Residue substitutions in a minibinder against a GAF domain-containing protein

The target is a GAF domain-containing protein from Bacillota, and the surface covered by the binder mixes charge with grease. Acidic Asp83, Asp84, Glu122 and Glu128 lie near hydrophobic Ile81, Phe88, Phe123 and Ala124, with His86, Lys87, Ser96 and Ala97 alongside. All structures and outcomes here are computed, and no experiment supports them.

Target sequence: MNTLLKQYRALIENESDIIAIMSNTSAFIYENMKNLNWAGFYIMKDGELILGPFQGKVACYRINLDRGVCGYCARNKESIIVDDVHKFQDHIACDSASNSELVVPVIKNEKLFAVIDIDSFEFANFSEDDKKFIERVAENFAEKL

The binder is a 63-residue minibinder that meets this surface with two helices and the loop between them. On helix 1, Gln8 hydrogen-bonds through its side chain to the backbone of the target's Ser96 and Ala97, while Tyr12, Phe15 and Gln16 face His86, Lys87 and Phe123. In the loop, Ile36 lies on Lys87 and Tyr37 on Phe88. On helix 2, Arg42, Phe45, Lys46, Tyr49 and Arg53 run along the acidic and aromatic part of the site. This design is the first template.

Starting sequence: RRRRYLDQEERYVAFQDYLYRNYGREVRYFIERGLIYSPEYRRIFKRAYREFRREHADYFEER

Computed backbone of the complex, before any changes:
Amino acid sequence: MNTLLKQYRALIENESDIIAIMSNTSAFIYENMKNLNWAGFYIMKDGELILGPFQGKVACYRINLDRGVCGYCARNKESIIVDDVHKFQDHIACDSASNSELVVPVIKNEKLFAVIDIDSFEFANFSEDDKKFIERVAENFAEKL
Amino acid sequence: RRRRYLDQEERYVAFQDYLYRNYGREVRYFIERGLIYSPEYRRIFKRAYREFRREHADYFEER
């Protein structure tokens, strides 16, 4: 966990283009966490979440703040682990292969920039340690904003 | 002789059946009280899935 954070910081240290950094953040997460079928950003624009850089299969272009795990995370500015997405109230099925999900807000100066959305084809894939790791990734990424 | 691979929808149904057969009392307790996101339920659910995965590994292995 701490070693991966050092690698992540080194990965993004000398790049200034936000799209490039988001792209490699998505790839870094996708490669270093187990059993993922999707990892990427949804970016807050004009009161909704818009698909950003990601790894995985095609996804929804837009997510309403009133719907889904990503909507919950954005509304509350709060990380969330969902062990079974099919039991989540207001679930949005962008990828039918997903069974569990971790979503973490990217906050800069108390304002939501995006959410990092991570999906697994396994149920209950994500631990509290996974959540803490991605929260640290989000914090380090936000320093580049 | 090959093991019995199940697709994702079939595995979900099989896992729900496993969950209710082996943890039905706990599952109903937490569902009736709206506590499926509690740490207690999450531990039960995770344990149940790990057991299911182990006991029915053939459901997950394509040829």
């Amino acid at each position: 966990m701490n070693t991966l954070l050092k690698q992540y910081r080194a990965l993004i240290e000398n790049e200034s283009d936000i799209i490039a950094i988001m792209s490699n953040t998505s790839a870094f997460i996708y490669e270093n966490m187990k059993n993922l079928n999707w990892a990427g950003f949804y970016i807050m624009k004009d009161g909704e979440l818009i698909l950003g850089p990601f790894q995985g299969k095609v996804a929804c272009y837009r997510i309403n703040l009133d719907r889904g795990v990503c909507g919950y995370c954005a509304r509350n500015k709060e990380s969330i682990i969902v062990d079974d997405v099919h039991k989540f109230q207001d679930h949005i099925a962008c990828d039918s292969a997903s069974n569990s999900e971790l979503v973490v807000p990217v906050i800069k100066n108390e304002k939501l920039f995006a959410v990092i959305d991570i999906d697994s084809f396994e149920f209950a894939n994500f631990s509290e340690d996974d959540k803490k790791f991605i929260e640290r990734v989000a914090e380090n990424f936000a320093e580049k904003l | 002789r090959r093991r019995r691979y199940l697709d994702q929808e079939e595995r979900y149904v099989a896992f729900q059946d496993y969950l209710y057969r082996n943890y039905g009392r706990e599952v109903r307790y937490f569902i009736e009280r709206g506590l499926i996101y509690s740490p207690e339920y999450r531990r039960i659910f995770k344990r149940a899935y790990r057991e299911f995965r182990r006991e029915h590994a053939d459901y997950f292995e394509e040829r």

1. The first mutant is Ile36Leu + Lys46Arg. In the template, loop residue Ile36 packs on the target's Lys87, and Lys46 on helix 2 packs on Ala124. The mutant is less likely to bind, by the model, and the template stays. Its predicted interface is too uncertain to read contacts from. Both substitutions are conservative, so side-chain chemistry alone does not explain the loss.

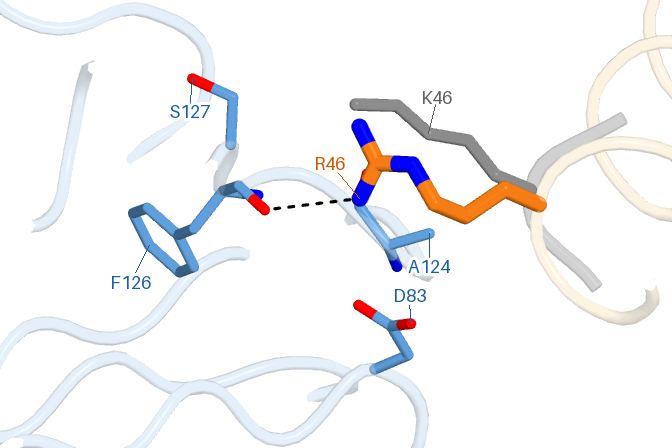
Close-up of Lys46Arg near the target's Asp83, Ala124, Phe126 and Ser127, with the old side chain gray, the new one orange and the target's residues blue. Dashes in these pictures mark polar contacts in a single prediction; a bond that most other predictions lack is treated as absent in the text.

2. The next mutant is Gln8Pro + Tyr12Trp + Tyr18Trp, all on helix 1. Gln8 bonds to the backbone of the target's Ser96 and Ala97, Tyr12 packs on His86 and Phe123 and hydrogen-bonds to Lys87, and Tyr18 has no steady contact. The combination is predicted to be harmless, neither better nor worse, and the template is kept. No reliable new contacts emerge. Trp at position 12 keeps an aromatic ring there, which may be why little changes.

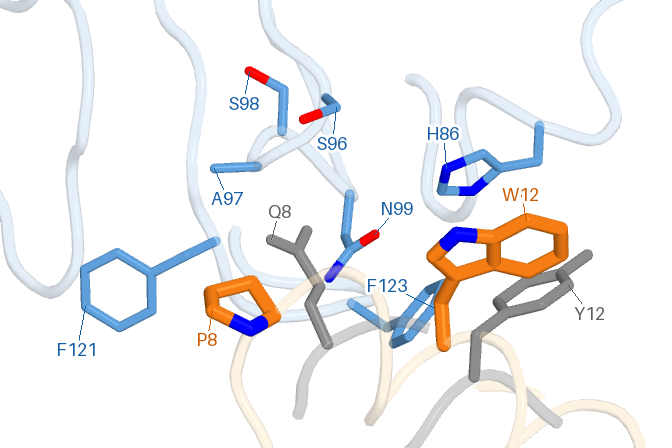
Close-up of Tyr12Trp and Gln8Pro, with the target's His86, Ser96, Ala97, Ser98, Asn99, Phe121 and Phe123.

3. This mutant carries Tyr12Leu + Arg42Leu + Arg53Pro. Besides the Tyr12 contacts, it alters Arg42, which forms salt bridges with the target's Asp83 and Glu128 and hydrogen-bonds to the backbone of Phe126, and Arg53, which pairs with Glu122. Predicted affinity decreases, so the template is unchanged. The new interface is not resolved with confidence. A likely reason is the removal of two positive charges that face acidic residues, though Tyr12Leu may contribute.

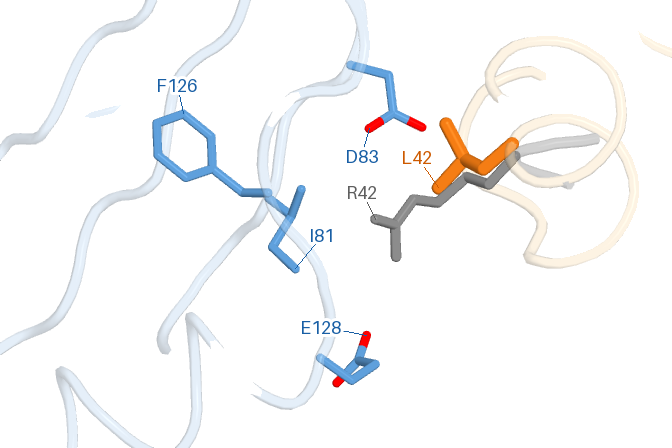
Close-up of Arg42Leu, the variant laid onto the earlier design's pose, with the target's Ile81, Asp83, Phe126 and Glu128.

4. Tyr12Glu + Phe15Ala + Lys46Arg comes next. Tyr12 and Phe15 both pack on the target's Phe123 from helix 1, and Lys46 packs on Ala124 from helix 2. The mutant is expected to be a weaker binder and is not carried forward. Its contacts cannot be assigned reliably. The loss of two aromatic side chains beside Phe123 plausibly accounts for the drop, but the three substitutions are not separated.

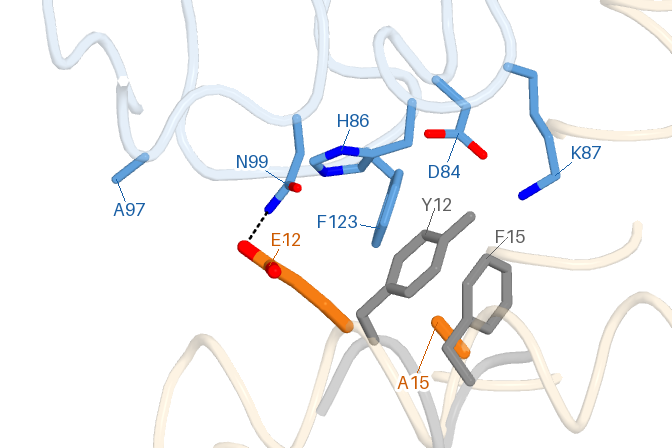
Close-up of Tyr12Glu and Phe15Ala, with the target's Asp84, His86, Lys87, Ala97, Asn99 and Phe123.

5. Gln8Pro + Tyr37Gln pairs a helix 1 substitution with one in the loop. Gln8 bonds to the backbone of Ser96 and Ala97, and Tyr37 packs on the target's Phe88. Predicted affinity increases, and this mutant becomes the template. Pro8 has no steady contact, while the Gln37 side chain hydrogen-bonds to the backbone of the target's Ile81. That polar match may outweigh the lost aromatic packing, although Gln8Pro could also play a part.

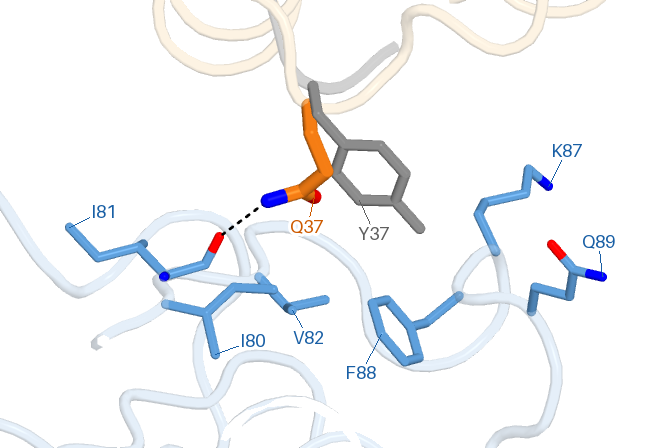
Close-up of Tyr37Gln, with the target's Ile80, Ile81, Val82, Lys87, Phe88 and Gln89.

6. On the new template, the mutant is Tyr12Trp + Gln16Asp + Glu61Thr. Tyr12 packs on His86 and Phe123 and hydrogen-bonds to Lys87, Gln16 also hydrogen-bonds to Lys87, and Glu61, near the end of the chain, touches nothing steadily. The model expects a stronger binder, which replaces the template. Trp12 keeps the packing but not the hydrogen bond. Asp16 forms a salt bridge with Lys87, despite sitting near the like-charged Asp84. Pro8 now packs on the target's Ala97 and Phe121, and its backbone hydrogen-bonds to Asn99; Lys46 loses its packing on Ala124. The opposite charges of Asp16 and Lys87 offer a likely reason, though not an isolated one.

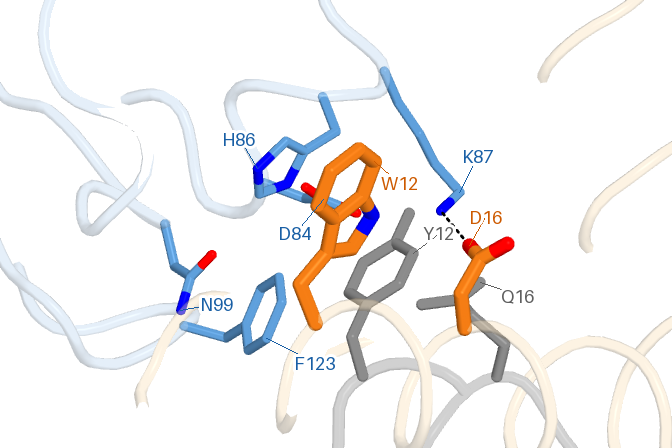
Close-up of Tyr12Trp and Gln16Asp, with the target's Asp84, His86, Lys87, Asn99 and Phe123.

7. Tyr18Trp + Lys46Arg + Glu62Lys follows. Tyr18 and Glu62 have no steady target contact, and Lys46 now only grazes Asp83 and Ala124. The mutant is more likely to bind, by the model, and becomes the template. Arg46 packs on the target's Asp83 and Ala124, forms a salt bridge with Asp83 and hydrogen-bonds to the backbone of Phe126. Trp18 and Lys62 remain without contacts. The gain probably reflects arginine's larger, multiply hydrogen-bonding head group, even though Lys46Arg also appeared in two weaker combinations on the original template.

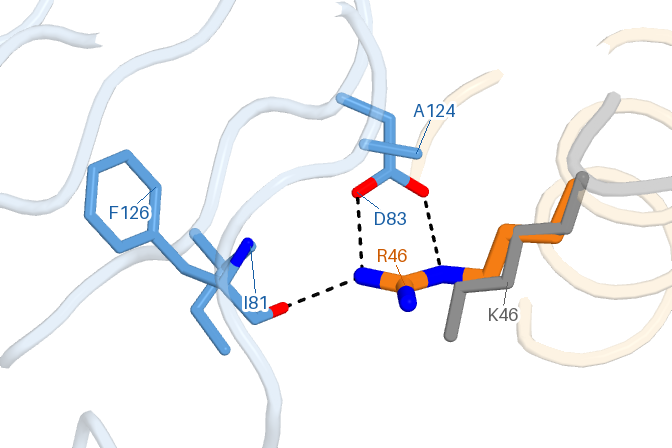
Close-up of Lys46Arg, with the target's Ile81, Asp83, Ala124 and Phe126.

8. The next mutant is Phe30Tyr + Arg53Lys. Phe30, on helix 1, has no steady target contact; Arg53, on helix 2, forms a salt bridge with the target's Glu122. The pair is predicted to be harmless, with no clear gain, and the template remains. Tyr30 still makes no steady contact, and Lys53 keeps the salt bridge. Retention of the positive charge probably explains the tolerance.

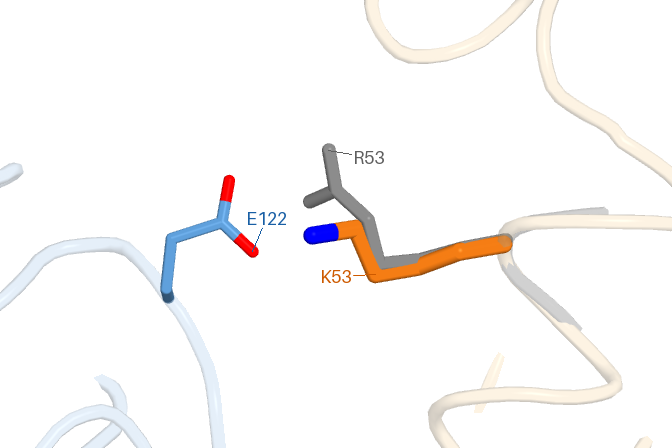
Close-up of Arg53Lys, with the target's Glu122.

9. Phe30Tyr + Ala57Pro changes two residues that lack steady target contacts, one on helix 1 and one in the loop after helix 2. Predicted affinity stays about level, and the template is retained. Neither new side chain reaches the target. Elsewhere, Arg11 gains a salt bridge with Glu122, Ile36 packs on Phe88 and Gln37 on Ile80, while Glu9 loses its hydrogen bond to Ser96. These small exchanges may roughly cancel.

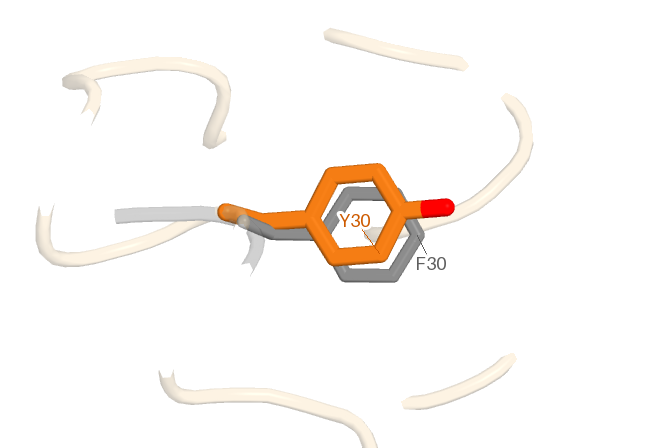
Close-up of Phe30Tyr, with no target residue close enough to be drawn.

10. Asp16Asn + Leu19Ile + Ile36Thr alters three residues around the target's Lys87: Asp16 forms a salt bridge with it, Leu19 makes slight contact, and Ile36 packs on it. The mutant is expected to be a weaker binder, and the template stands. Asn16 keeps a hydrogen bond to Lys87, Ile19 loses its touch, and Thr36 still packs while its side chain hydrogen-bonds to the Lys87 backbone. Trp12 also gains a hydrogen bond to His86, and Gln37 packs on Phe88. The loss of Asp16's charge is a possible cause, since a neutral amide cannot form a salt bridge.

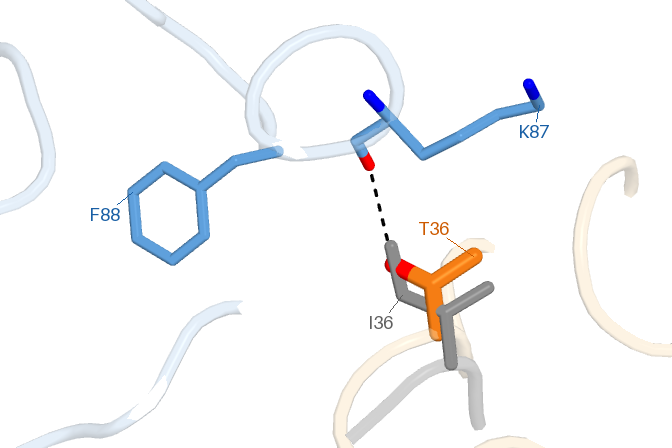
Close-up of Ile36Thr, with the target's Lys87 and Phe88.

11. Here the mutant is Arg28Tyr + Ile36Leu + Arg53Lys. Arg28 has no steady contact, Ile36 packs on the target's Lys87, and Arg53 pairs with Glu122. The model sees no meaningful change, so the template is not replaced. Tyr28 stays clear of the target, Leu36 keeps the packing and Lys53 the salt bridge, although Ile31 no longer packs on Lys87. Similar size and polarity at position 36, and the same charge at 53, probably explain the result.

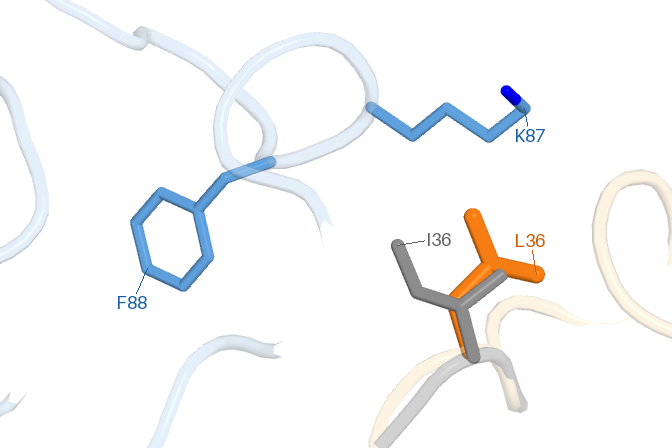
Close-up of Ile36Leu, with the target's Lys87 and Phe88.

12. Leu19Met + Ile31Arg + Arg46Lys affects both helices. Leu19 only skims the target's Lys87, Ile31 packs on it, and Arg46 holds Asp83, Ala124 and the Phe126 backbone. Predicted affinity decreases sharply; the template is kept. Met19 has no steady contact, Arg31 packs on Lys87 but brings a like charge close to it, and Lys46 makes only marginal contact with Asp83, Ala124 and Phe126. Charge repulsion at Lys87 and the weakened anchor at Asp83 are both plausible causes, not separable here.

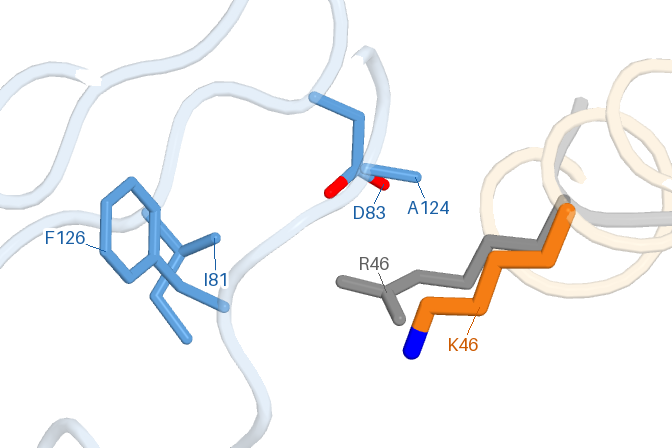
Close-up of Arg46Lys, with the target's Ile81, Asp83, Ala124 and Phe126.

13. Gln37Tyr + Tyr49Trp changes the loop and helix 2. Gln37 hydrogen-bonds through its side chain to the backbone of the target's Ile81; Tyr49 hydrogen-bonds to Glu122 and packs on Phe123. The mutant is predicted to be strongly harmful, and the template is unchanged. Its interface is not modelled with confidence, so no new contacts can be described. Loss of the polar Gln37 contact may matter, but Tyr49Trp could be equally responsible.

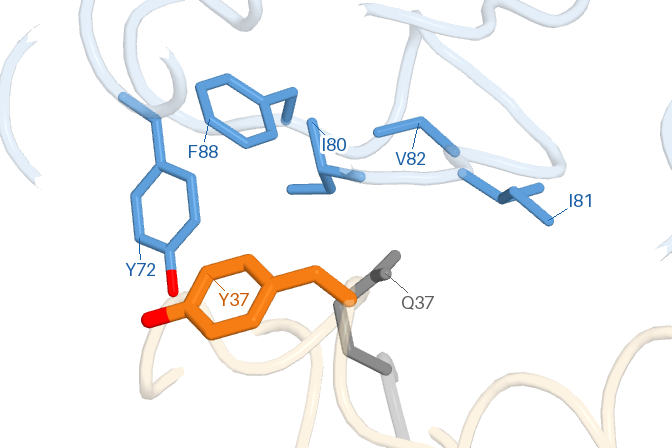
Close-up of Gln37Tyr, with the target's Tyr72, Ile80, Ile81, Val82 and Phe88.

14. The three helix 1 substitutions in this mutant are Glu9Arg + Trp12Phe + Leu19Phe. Glu9 packs on and hydrogen-bonds to the target's Ser96, Trp12 packs on His86 and Phe123, and Leu19 lightly meets Lys87. By the model, the mutant is less likely to bind, and it is set aside. Arg9 and Phe12 preserve the listed contacts, Phe19 packs on Lys87, and Arg11 gains a salt bridge with Glu122, but the Pro8 backbone loses its hydrogen bond to Asn99. The smaller ring of Phe12 may contribute; the contacts explain the decline only partly.

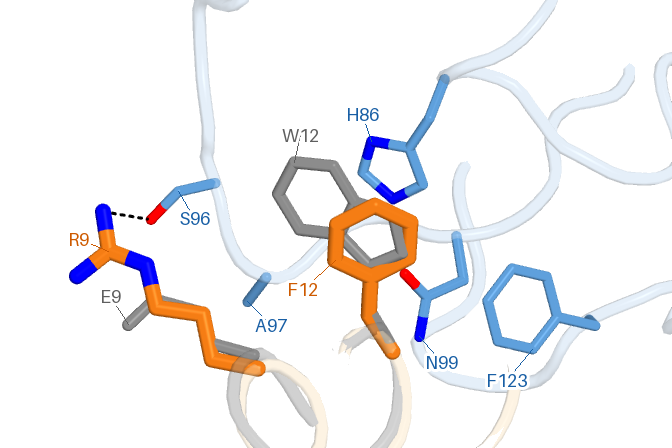
Close-up of Trp12Phe and Glu9Arg, with the target's His86, Ser96, Ala97, Asn99 and Phe123.

15. Arg42Tyr + Phe45His + Tyr49Leu replaces three helix 2 contacts. Arg42 packs on Ile81 and Asp83 and forms salt bridges with Asp83 and Glu128; Phe45 packs on Asp83, Asp84, Phe123 and Ala124; Tyr49 bonds to Glu122 and packs on Phe123. A much weaker binder is expected, and the template remains. The model gives no dependable view of the replacements. Loss of Arg42's positive charge between two acids is a likely contributor, with the other two substitutions inseparable from it.

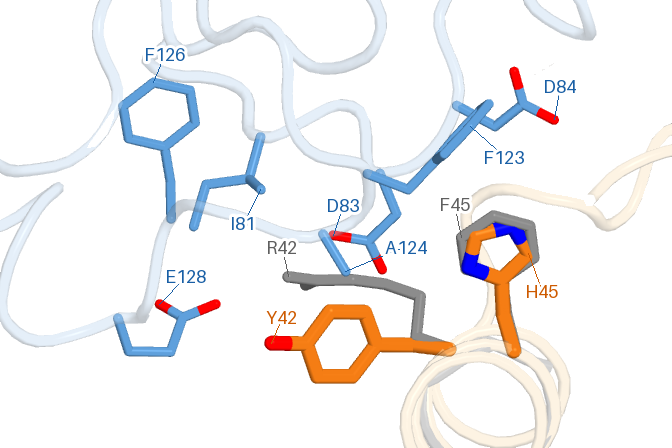
Close-up of Arg42Tyr and Phe45His, the variant laid onto the earlier design's pose, with the target's Ile81, Asp83, Asp84, Phe123, Ala124, Phe126 and Glu128.

16. Glu9Met + Arg11Glu + Phe15Leu returns to helix 1. Glu9 hydrogen-bonds to Ser96, Arg11 lightly touches the target's Phe121, Glu122 and Phe123, and Phe15 packs on Phe123. The combination is predicted to be severely harmful, leaving the template in place. Met9 scarcely meets Ser96, while Glu11 and Leu15 pack on Phe123. Pro8 loses its backbone bond to Asn99 and its packing on Phe121; Asp16 moves away from Asp84, Ile36 gains Phe88 and Gln37 gains Ile80. A negative charge at position 11, in an acidic neighborhood, may be part of the problem.

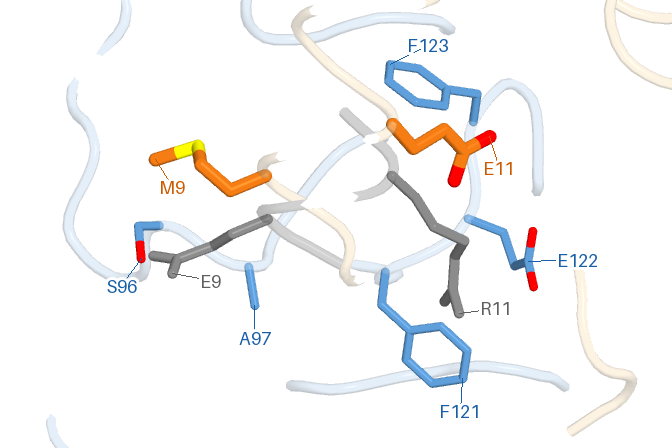
Close-up of Arg11Glu and Glu9Met, with the target's Ser96, Ala97, Phe121, Glu122 and Phe123.

17. Ile36Phe + Gln37Phe + Arg46Tyr puts aromatic residues at three contact positions. Ile36 packs on Lys87, Gln37 bonds to the Ile81 backbone, and Arg46 binds Asp83 and the Phe126 backbone. Predicted affinity falls by a large margin, and the template holds. Phe36 still packs on Lys87, Phe37 packs on the target's Ile80 and Phe88, and Tyr46 just reaches Ala124; Trp12 gains a hydrogen bond to His86. The added hydrophobic contact probably does not repay the lost polar and charged ones.

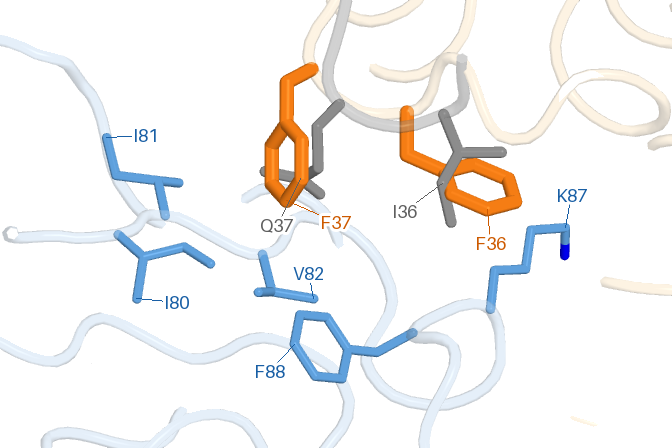
Close-up of Gln37Phe and Ile36Phe, with the target's Ile80, Ile81, Val82, Lys87 and Phe88.

18. Arg3Glu + Arg53Lys combines a residue near the start of the chain, without steady target contact, with the Arg53 that pairs with Glu122. The mutant is predicted to be harmless, about equal to the template, which is not replaced. Glu3 makes no steady contact, and Lys53 retains the salt bridge. The conserved positive charge at position 53 again offers a simple explanation.

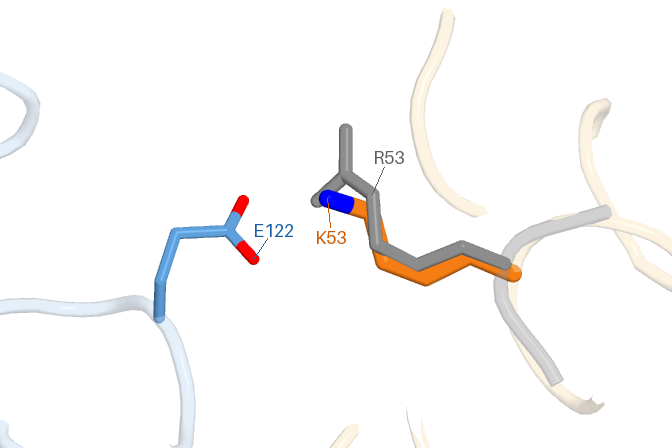
Close-up of Arg53Lys, with the target's Glu122.

The overall best design is therefore mutant 7, which combines Gln8Pro, Tyr12Trp, Gln16Asp, Tyr18Trp, Tyr37Gln, Lys46Arg, Glu61Thr and Glu62Lys. It is predicted to be a far stronger binder than the starting design.

Final sequence: RRRRYLDPEERWVAFDDWLYRNYGREVRYFIERGLIQSPEYRRIFRRAYREFRREHADYFTKR

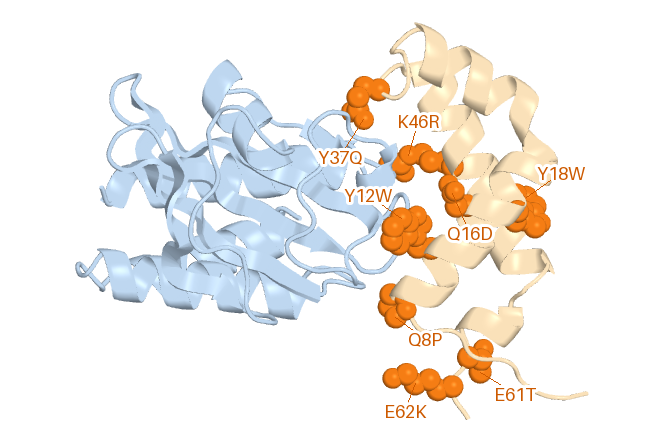
The whole final complex, with the target pale blue, the binder pale orange and the side chains that differ from the start shown as orange spheres.

For this target, the predictions favor a binder that answers each part of the surface in kind. Every mutant combines substitutions, so these lessons are tendencies, not isolated effects. On helix 2, positions 42 and 46 favor arginine near Asp83, with Glu128 also in reach of Arg42; neutral replacements at either position occur only in weaker combinations. Position 53 needs a positive charge for Glu122, and lysine serves about as well as arginine. Phe45 and Tyr49 are best kept, since the combinations that change them fare much worse.

On helix 1, aromatic residues at 12 and 15 suit His86 and Phe123, with Trp12 and Phe15 in the best design. Asp16 suits Lys87, while a positive charge at position 31 is best avoided beside that same lysine. Pro8 can offer its backbone to Asn99, and Glu9 its side chain to Ser96.

In the loop, position 36 favors a medium-sized aliphatic residue, either Ile or Leu, and position 37 favors Gln, whose side chain reaches the Ile81 backbone. Trading such polar or charged contacts for extra hydrophobic bulk is not favored. Residues away from the interface, such as 3, 28 and 30, appear tolerant, so the contact positions deserve the most care.